Designing a minibinder for an Rrf2 family regulator

The target is an Rrf2 family transcriptional regulator from Ignavibacteriota.

Target sequence: MIFNKSTEYSFKVLSYMCEAKGHKYLSAGDIALAINIPKEFLSKILQKLTHKGFVNSKRGKGGGFKILKTKNEIAIKELIKLFDNENFYSKCLIGLNDDCPECKCSVHNNWENLKTTLLKSNLEDIKENYFFTFK

Starting binder sequence: QNYYYTNYFLAWAYDPDNFDRELGEVFDEFMEERGVDPALREKAAAFMADDENAEAFGFYTLDKADEIGEEAFAEMSVEEIIEEFLAQQ

Predicted starting complex, target first:
Amino acid sequence: MIFNKSTEYSFKVLSYMCEAKGHKYLSAGDIALAINIPKEFLSKILQKLTHKGFVNSKRGKGGGFKILKTKNEIAIKELIKLFDNENFYSKCLIGLNDDCPECKCSVHNNWENLKTTLLKSNLEDIKENYFFTFK
Amino acid sequence: QNYYYTNYFLAWAYDPDNFDRELGEVFDEFMEERGVDPALREKAAAFMADDENAEAFGFYTLDKADEIGEEAFAEMSVEEIIEEFLAQQ
Repeated sequence: MIFNKSTEYSFKVLSYMCEAKGHKYLSAGDIALAINIPKEFLSKILQKLTHKGFVNSKRGKGGGFKILKTKNEIAIKELIKLFDNENFYSKCLIGLNDDCPECKCSVHNNWENLKTTLLKSNLEDIKENYFFTFK
Repeated sequence: QNYYYTNYFLAWAYDPDNFDRELGEVFDEFMEERGVDPALREKAAAFMADDENAEAFGFYTLDKADEIGEEAFAEMSVEEIIEEFLAQQ
């Protein structure tokens, strides 16, 4: 898999919260239903997003989780760093070479171009034509 | 048992079943479910009755997990984590 599950779900959580109308608090239950995410993953994602300032948490009546950033303020590179915890840019697609000063495989350049595009992108740049889904 | 799910207090507190509860109450239950020594539980519960302190503990656990890694963090006792946090306060 290119991304671990936490990274993959973070894209979905933040995309959904950014698209929600108004600056309102969303319950974790509503978020979990809307994007079909296991609640264990959602709770873990939300605590990290709250800690790093993507989301504000408010307990009590009318509370929930509120997005603090727009899609163009959310770098894909930052989410990879936060949830994948790896040097994603230097990683070989098929795991044959972790230090690749000169890659010789036929797909290396295409993989490097894709990685470069992802690492330069924000969440606003991700359109339906660029979905990376793991089903 | 609860160690199957996580030592992450905020993941526990952010669960929809717990989110509308007082954070200090949720923290006390978190300790009870993990069998924290009664003397430590009493001291920690008094400190974490303040929601800001309980939240700070939650962020501390995230920082600890980032520092030592998920596998090592999962093997720590909750008592060790609580004692370390309180010692820094």

All structures and binding outcomes described here are computed, not measured.

1. Binder loop residue F19 rests against target K58, R59, G64 and F65 and has a backbone hydrogen bond to R59. What does F19Y do? Prediction: The modelled interaction gets weaker. The candidate cannot be placed reliably on the target, so its contacts are unknown. The added hydroxyl may be hard to accommodate where the ring packs. The starting sequence remains the best design so far.

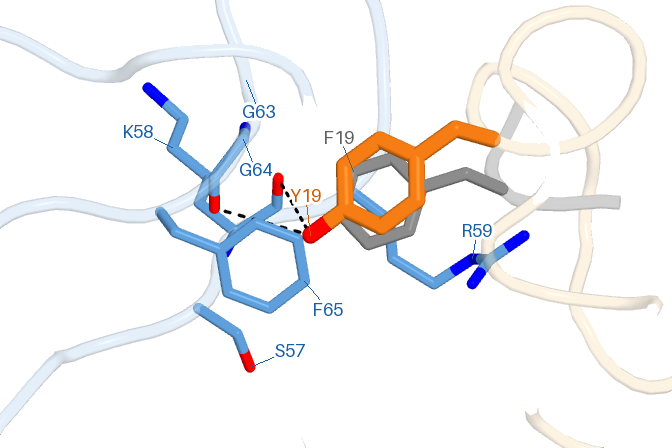
Binder replacement F19Y near target K58, R59, G64 and F65, with the old side chain gray, the new one orange and target residues blue. Each close-up shows one of several predicted models, with close polar atoms joined by dashes; some don't hold up in repeat predictions, and the text doesn't count them.

2. Binder F59, in helix 4, lies against target T50 and H51. What if it changes along with the same loop phenylalanine, in F19Y+F59Y? Prediction: The pair is disfavored by the calculation. No dependable binding position emerges, and the result does not show how much either new hydroxyl contributes.

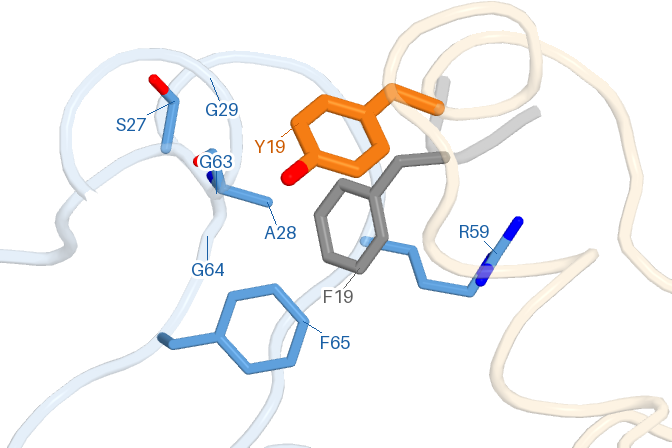
Binder F19Y near target A28, R59, G64 and F65, with the two designs superimposed.

3. Binder Y14, in helix 1, touches target S43, L46, Q47, S57 and F65, while binder D63, in helix 4, hydrogen-bonds to target H51. How does Y14N+D63E fare? Prediction: Predicted affinity is far lower, and the binding geometry is uncertain. Asparagine probably cannot cover the surface that the ring did, though the longer glutamate could also upset the hydrogen bond.

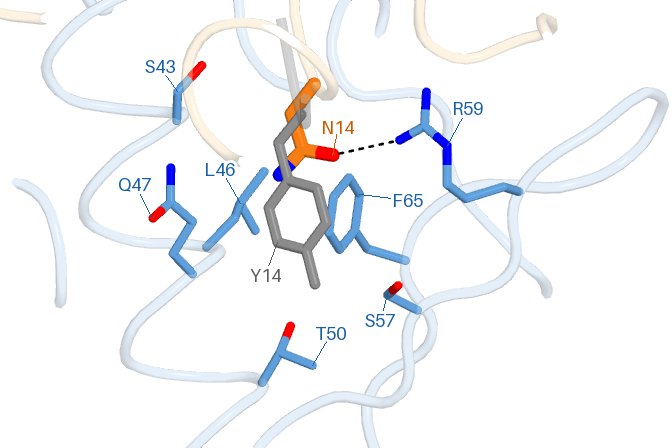
Binder Y14N among target S43, L46, Q47, S57 and F65.

4. What does F59Y do alone, where the binder's ring meets target T50 and H51? Prediction: It is predicted to impair binding severely, leaving no trustworthy arrangement of the complex. The starting design appears sensitive to a hydroxyl here, but there are no contacts to explain why the loss exceeds that of candidate 2.

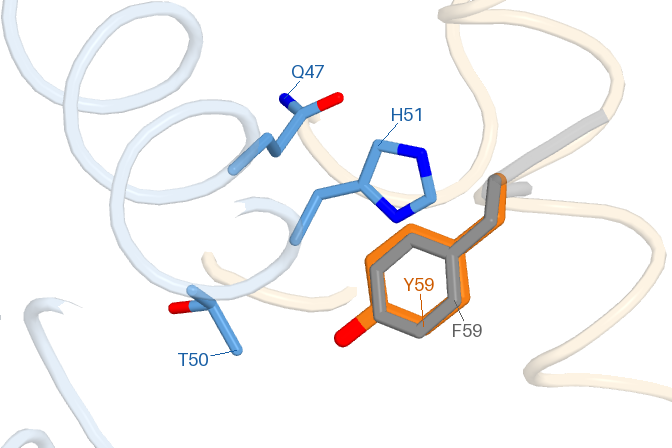
Binder F59Y beside target Q47, T50 and H51.

5. Binder A11, in helix 1, touches target K44 and has a backbone hydrogen bond to target Q47. Binder loop residue P16 rests on target A28. What follows from A11Y+P16Q? Prediction: The replacements are predicted to destabilize the complex, and the binder's placement is unresolved. Tyrosine may be too bulky, or losing proline may loosen the loop.

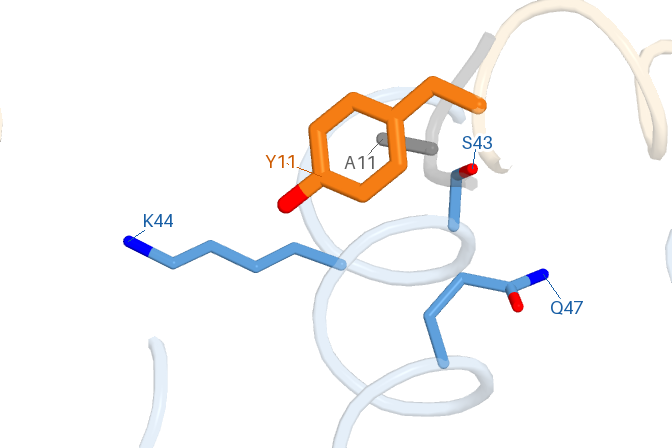
Binder A11Y beside target S43, K44 and Q47.

6. Binder loop residue N18 has a backbone hydrogen bond to target R59, and binder L23, in helix 2, leans on that same arginine. How does N18W+L23Y compare? Prediction: The modelled interaction gets much weaker, with no reliable structure to inspect. Two large aromatic side chains might crowd the space around the arginine, but neither can be blamed separately.

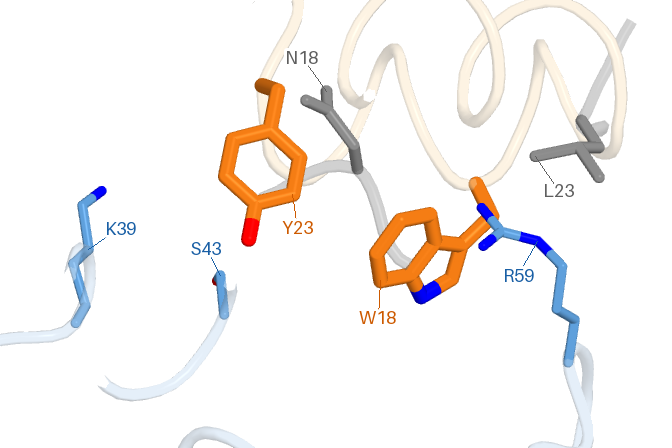
Binder N18W+L23Y near target K39, S43 and R59, with the two designs superimposed.

7. In binder helix 1, L10 touches target Q47, and Y14 covers the target patch that includes S43, S57 and F65. What is the effect of L10T+Y14F? Prediction: This candidate has lower predicted affinity, and its contacts cannot be assigned. Threonine offers less nonpolar surface than leucine, and phenylalanine lacks tyrosine's hydroxyl, so either loss could matter.

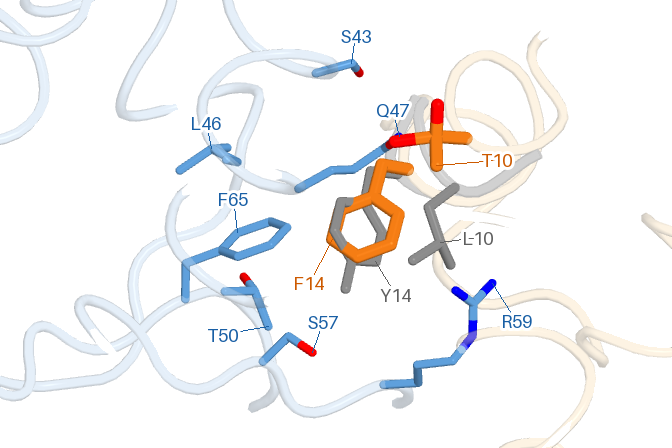
Binder L10T+Y14F near target S43, Q47, S57 and F65.

8. Binder E70, in helix 5, has no consistent contact with the target. Does E70L make a difference? Prediction: It is strongly disfavored by the calculation, which finds no convincing placement. The starting contacts do not explain this. Removing a negative charge may reduce attraction to a target surface rich in lysine.

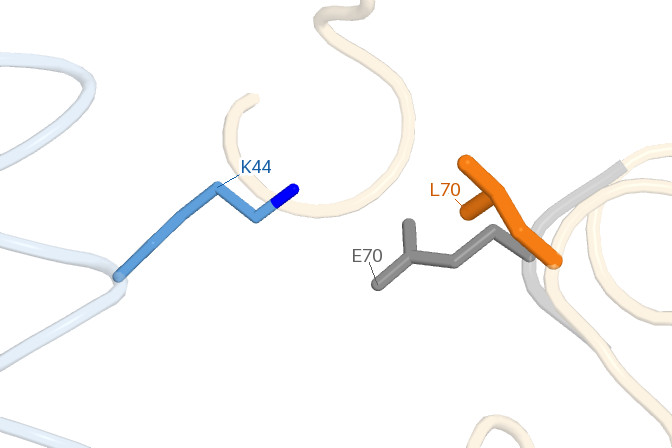
Binder E70L and target K44, with the two designs superimposed.

9. What if the same binder glutamate, with no steady partner on the target, takes a positive charge through E70R? Prediction: Predicted affinity is much lower, and the bound arrangement is unclear. Since both a neutral and a positive replacement fare badly, the negative charge is plausibly what matters.

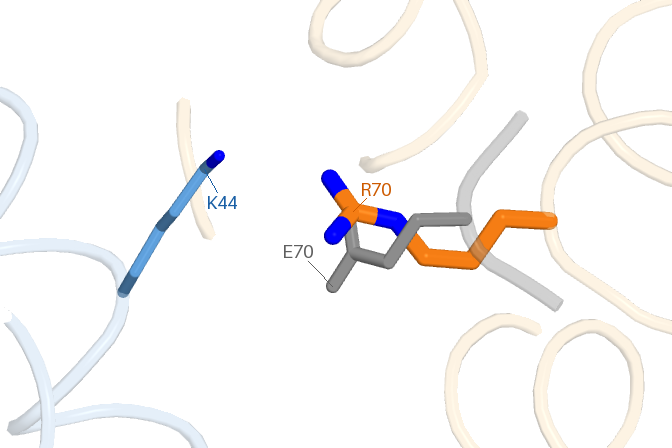
Binder E70R and target K44.

10. Binder A11 contacts target K44 and Q47, while binder E55, in helix 4, has no regular target partner. How does A11L+E55Q fare? Prediction: The modelled interaction gets stronger, and this becomes the best design so far. Binder L11 fits against target S43 and K44, without the backbone bond to Q47, and binder Q55 only grazes target S57. Elsewhere, binder Y5 reaches target E40, and binder Y14 trades target L46 for R59. Binder F19 trades target G64 for G60 and loses its backbone bond to R59. Leucine may fill space that alanine leaves empty, although removing the charge at binder position 55 could also contribute.

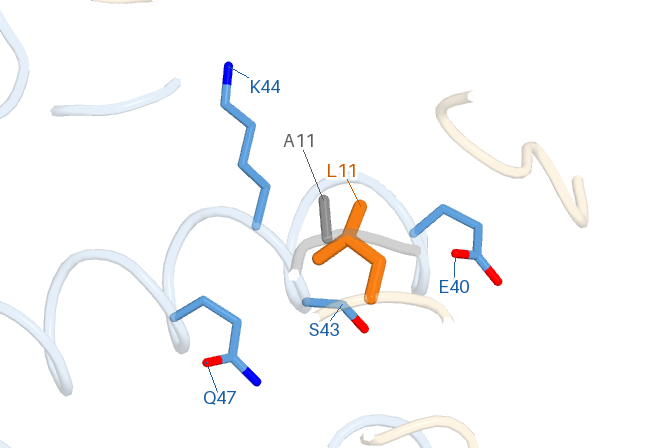
Binder A11L among target E40, S43, K44 and Q47.

11. Binder Y14 now touches target Q47, S57, K58, R59 and F65, hydrogen-bonding to S57. Binder F19 lies along target R59, G60 and G63, sharing a backbone hydrogen bond with G60. What does Y14R+F19M do? Prediction: It is predicted to destabilize the complex greatly, and no binding position is well supported. Flexible chains may substitute poorly for flat rings, and the new arginine could be repelled by target K58 and R59.

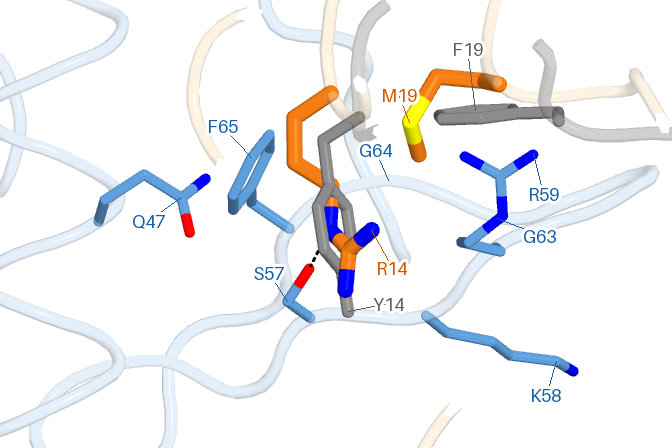
Binder Y14R+F19M near target S57, K58, R59 and F65.

12. Binder L23 rests against target R59. What happens with its isomer, in L23I? Prediction: The replacement is favored by the calculation and is carried forward. Binder I23 touches the same arginine, so the contacts do not explain the gain. Branching closer to the backbone may give a better local fit.

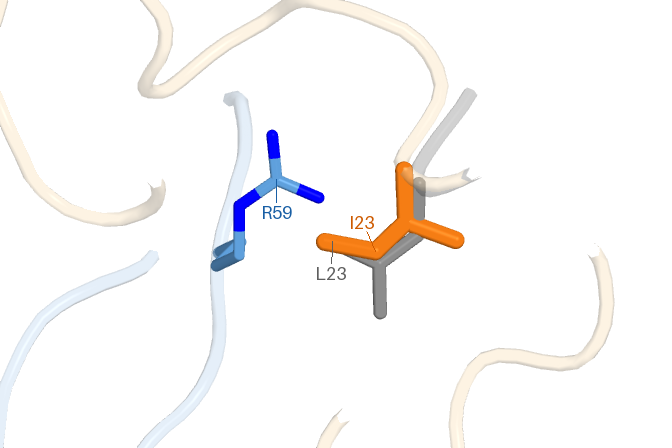
Binder L23I beside target R59.

13. In the best design so far, neither binder P16, in the loop, nor binder T61, in helix 4, keeps a lasting target contact. What comes of P16E+T61Q? Prediction: Predicted affinity is higher, and both replacements are kept. Binder E16 touches target S27, hydrogen-bonds to the backbone of target G29 and forms a salt bridge with target K39, while binder Q61 finds no steady partner. Binder D15 also pairs with target K39, and binder F19 and L62 gain target G64 and K44, respectively. Binder Y14 loses contact with target Q47 and F65, along with its hydrogen bond to S57. The new glutamate's interactions are a plausible source of the gain, though it is not tested alone.

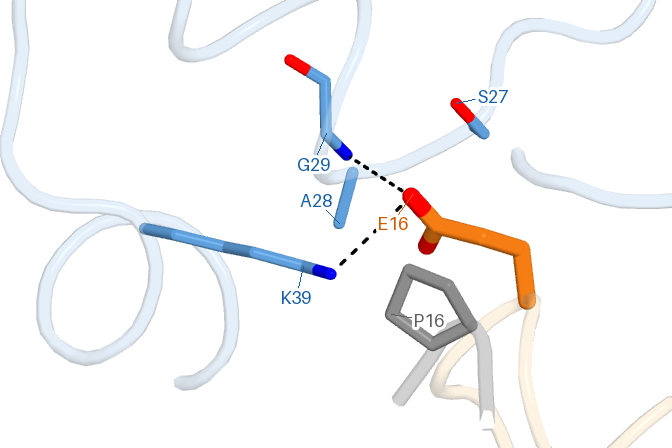
Binder P16E near target S27, A28, G29 and K39, with the two designs superimposed.

14. Binder loop residue Y8 lies against target K44 and hydrogen-bonds to it. How does Y8I compare? Prediction: The modelled interaction gets far weaker. Binder I8 makes no sustained target contact, although binder Y14 regains target F65. Isoleucine probably lacks the reach and hydrogen-bonding ability that let tyrosine engage the lysine.

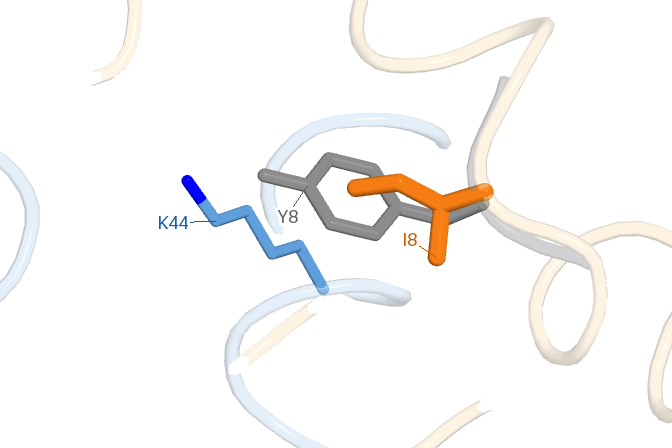
Binder Y8I and target K44.

15. Binder I23 sits against the positively charged target R59. What does I23D do? Prediction: Aspartate is predicted to impair binding sharply. This is despite binder D23 touching target R59 and forming a salt bridge with it, and binder Y14 regaining target F65. The charge pair may not repay the cost of shedding water and losing nonpolar surface beside the arginine.

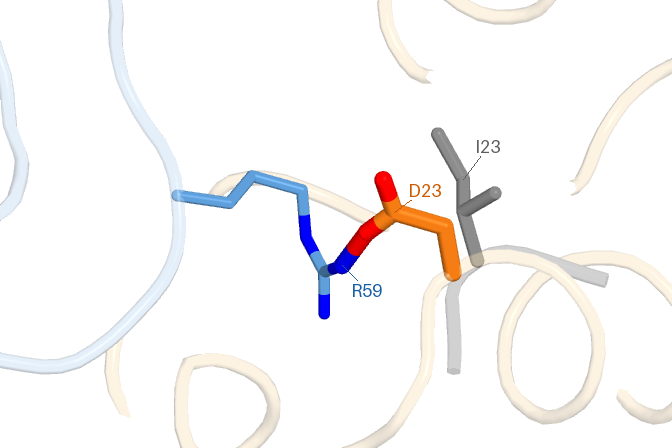
Binder I23D beside target R59.

16. Binder loop residue T6 has no consistent target contact, and binder F59 still meets target T50 and H51. What is the effect of T6S+F59Y? Prediction: Predicted affinity is about the same, and neither replacement is kept. Binder S6 just brushes target E40, while binder Y59 retains target H51 but not T50. The contrast with candidate 4 suggests that the hydroxyl's cost depends on the rest of the binder, with either the accumulated replacements or T6S cushioning it.

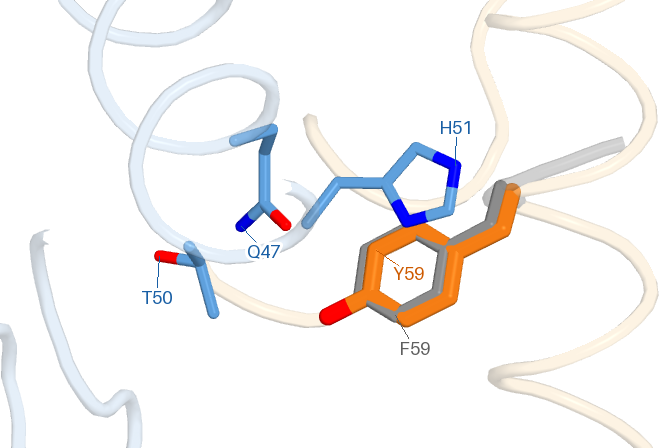
Binder F59Y near target Q47, T50 and H51.

17. Binder loop residue R21 has a backbone hydrogen bond to target R59, which binder I23 also touches. How does R21W+I23L fare? Prediction: The pair is heavily disfavored by the calculation. Both contacts survive, and target R59 even gains a backbone bond with binder F19 and a salt bridge with binder D51. However, binder L11 loses target S43, and binder F19 loses target G64. Undoing the gain of candidate 12 probably accounts for part of the drop, while tryptophan's share is unknown.

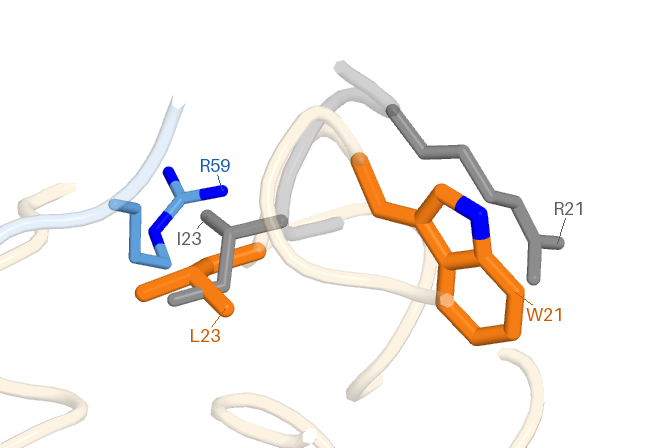
Binder R21W+I23L around target R59.

18. Binder L10 touches target Q47, and binder L11 touches target S43 and K44. What follows from L10R+L11A? Prediction: The modelled interaction gets much weaker. Binder R10 stays against target Q47 and adds hydrogen bonds to it and to target S57, but binder A11 only skims target S43 and Q47. Binder F59 also loses target T50, and binder L62 loses target K44 and K48. The new polar bonds apparently cannot offset the lost packing, though the two replacements' effects cannot be separated.

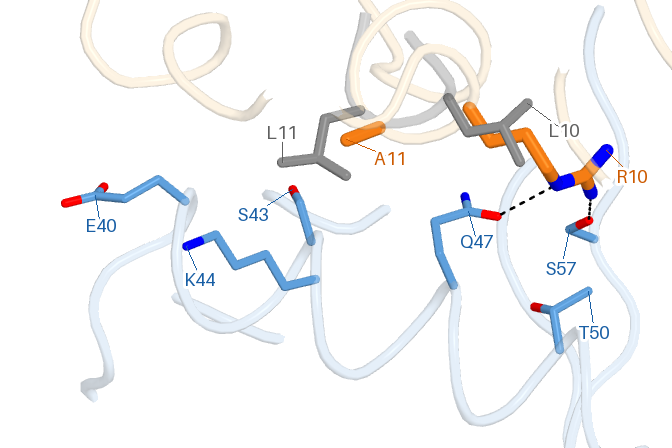
Binder L10R+L11A near target S43, K44, Q47 and S57.

The best design overall is candidate 13, which carries A11L+P16E+L23I+E55Q+T61Q. Its predicted affinity is far higher than that of the starting binder, and its interface is modelled with confidence.

Final binder sequence: QNYYYTNYFLLWAYDEDNFDREIGEVFDEFMEERGVDPALREKAAAFMADDENAQAFGFYQLDKADEIGEEAFAEMSVEEIIEEFLAQQ

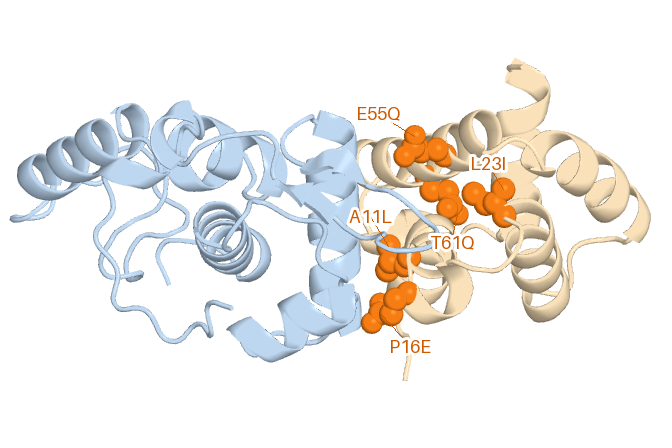
The whole final complex, with the target pale blue, the binder pale orange and side chains that differ from the start as orange spheres.

The predictions favor a binder that surrounds target R59 with aromatic and nonpolar side chains. Binder Y14 and F19 lie along the target stretch from S57 to G64, while binder A13, N18 and R21 make backbone hydrogen bonds to the arginine. At binder position 23, isoleucine is preferred to leucine and strongly preferred to aspartate.

Along the target helix from E40 to H51, the favored binder keeps tyrosine at position 8, leucines at 10, 11 and 62, and an aromatic ring at 59, with its Y5 and D63 contacting the two ends. Acidic side chains meet the lysines: binder D15 and E16 pair with target K39, binder D66 with target K48, and binder E70 with target K44. That last salt bridge fits the earlier sensitivity of position 70.

The predictions argue against replacing binder Y8 with isoleucine and, at least in the starting design, against removing the charge of E70 or adding a hydroxyl to F19 or F59. Candidates that lose the ring at binder position 14, shrink L11 or add tryptophan at 18 or 21 are also disfavored, although that evidence comes only from paired replacements. Extra hydrogen bonds or salt bridges bring no predicted benefit in the candidates that give up I23 or the leucines at 10 and 11.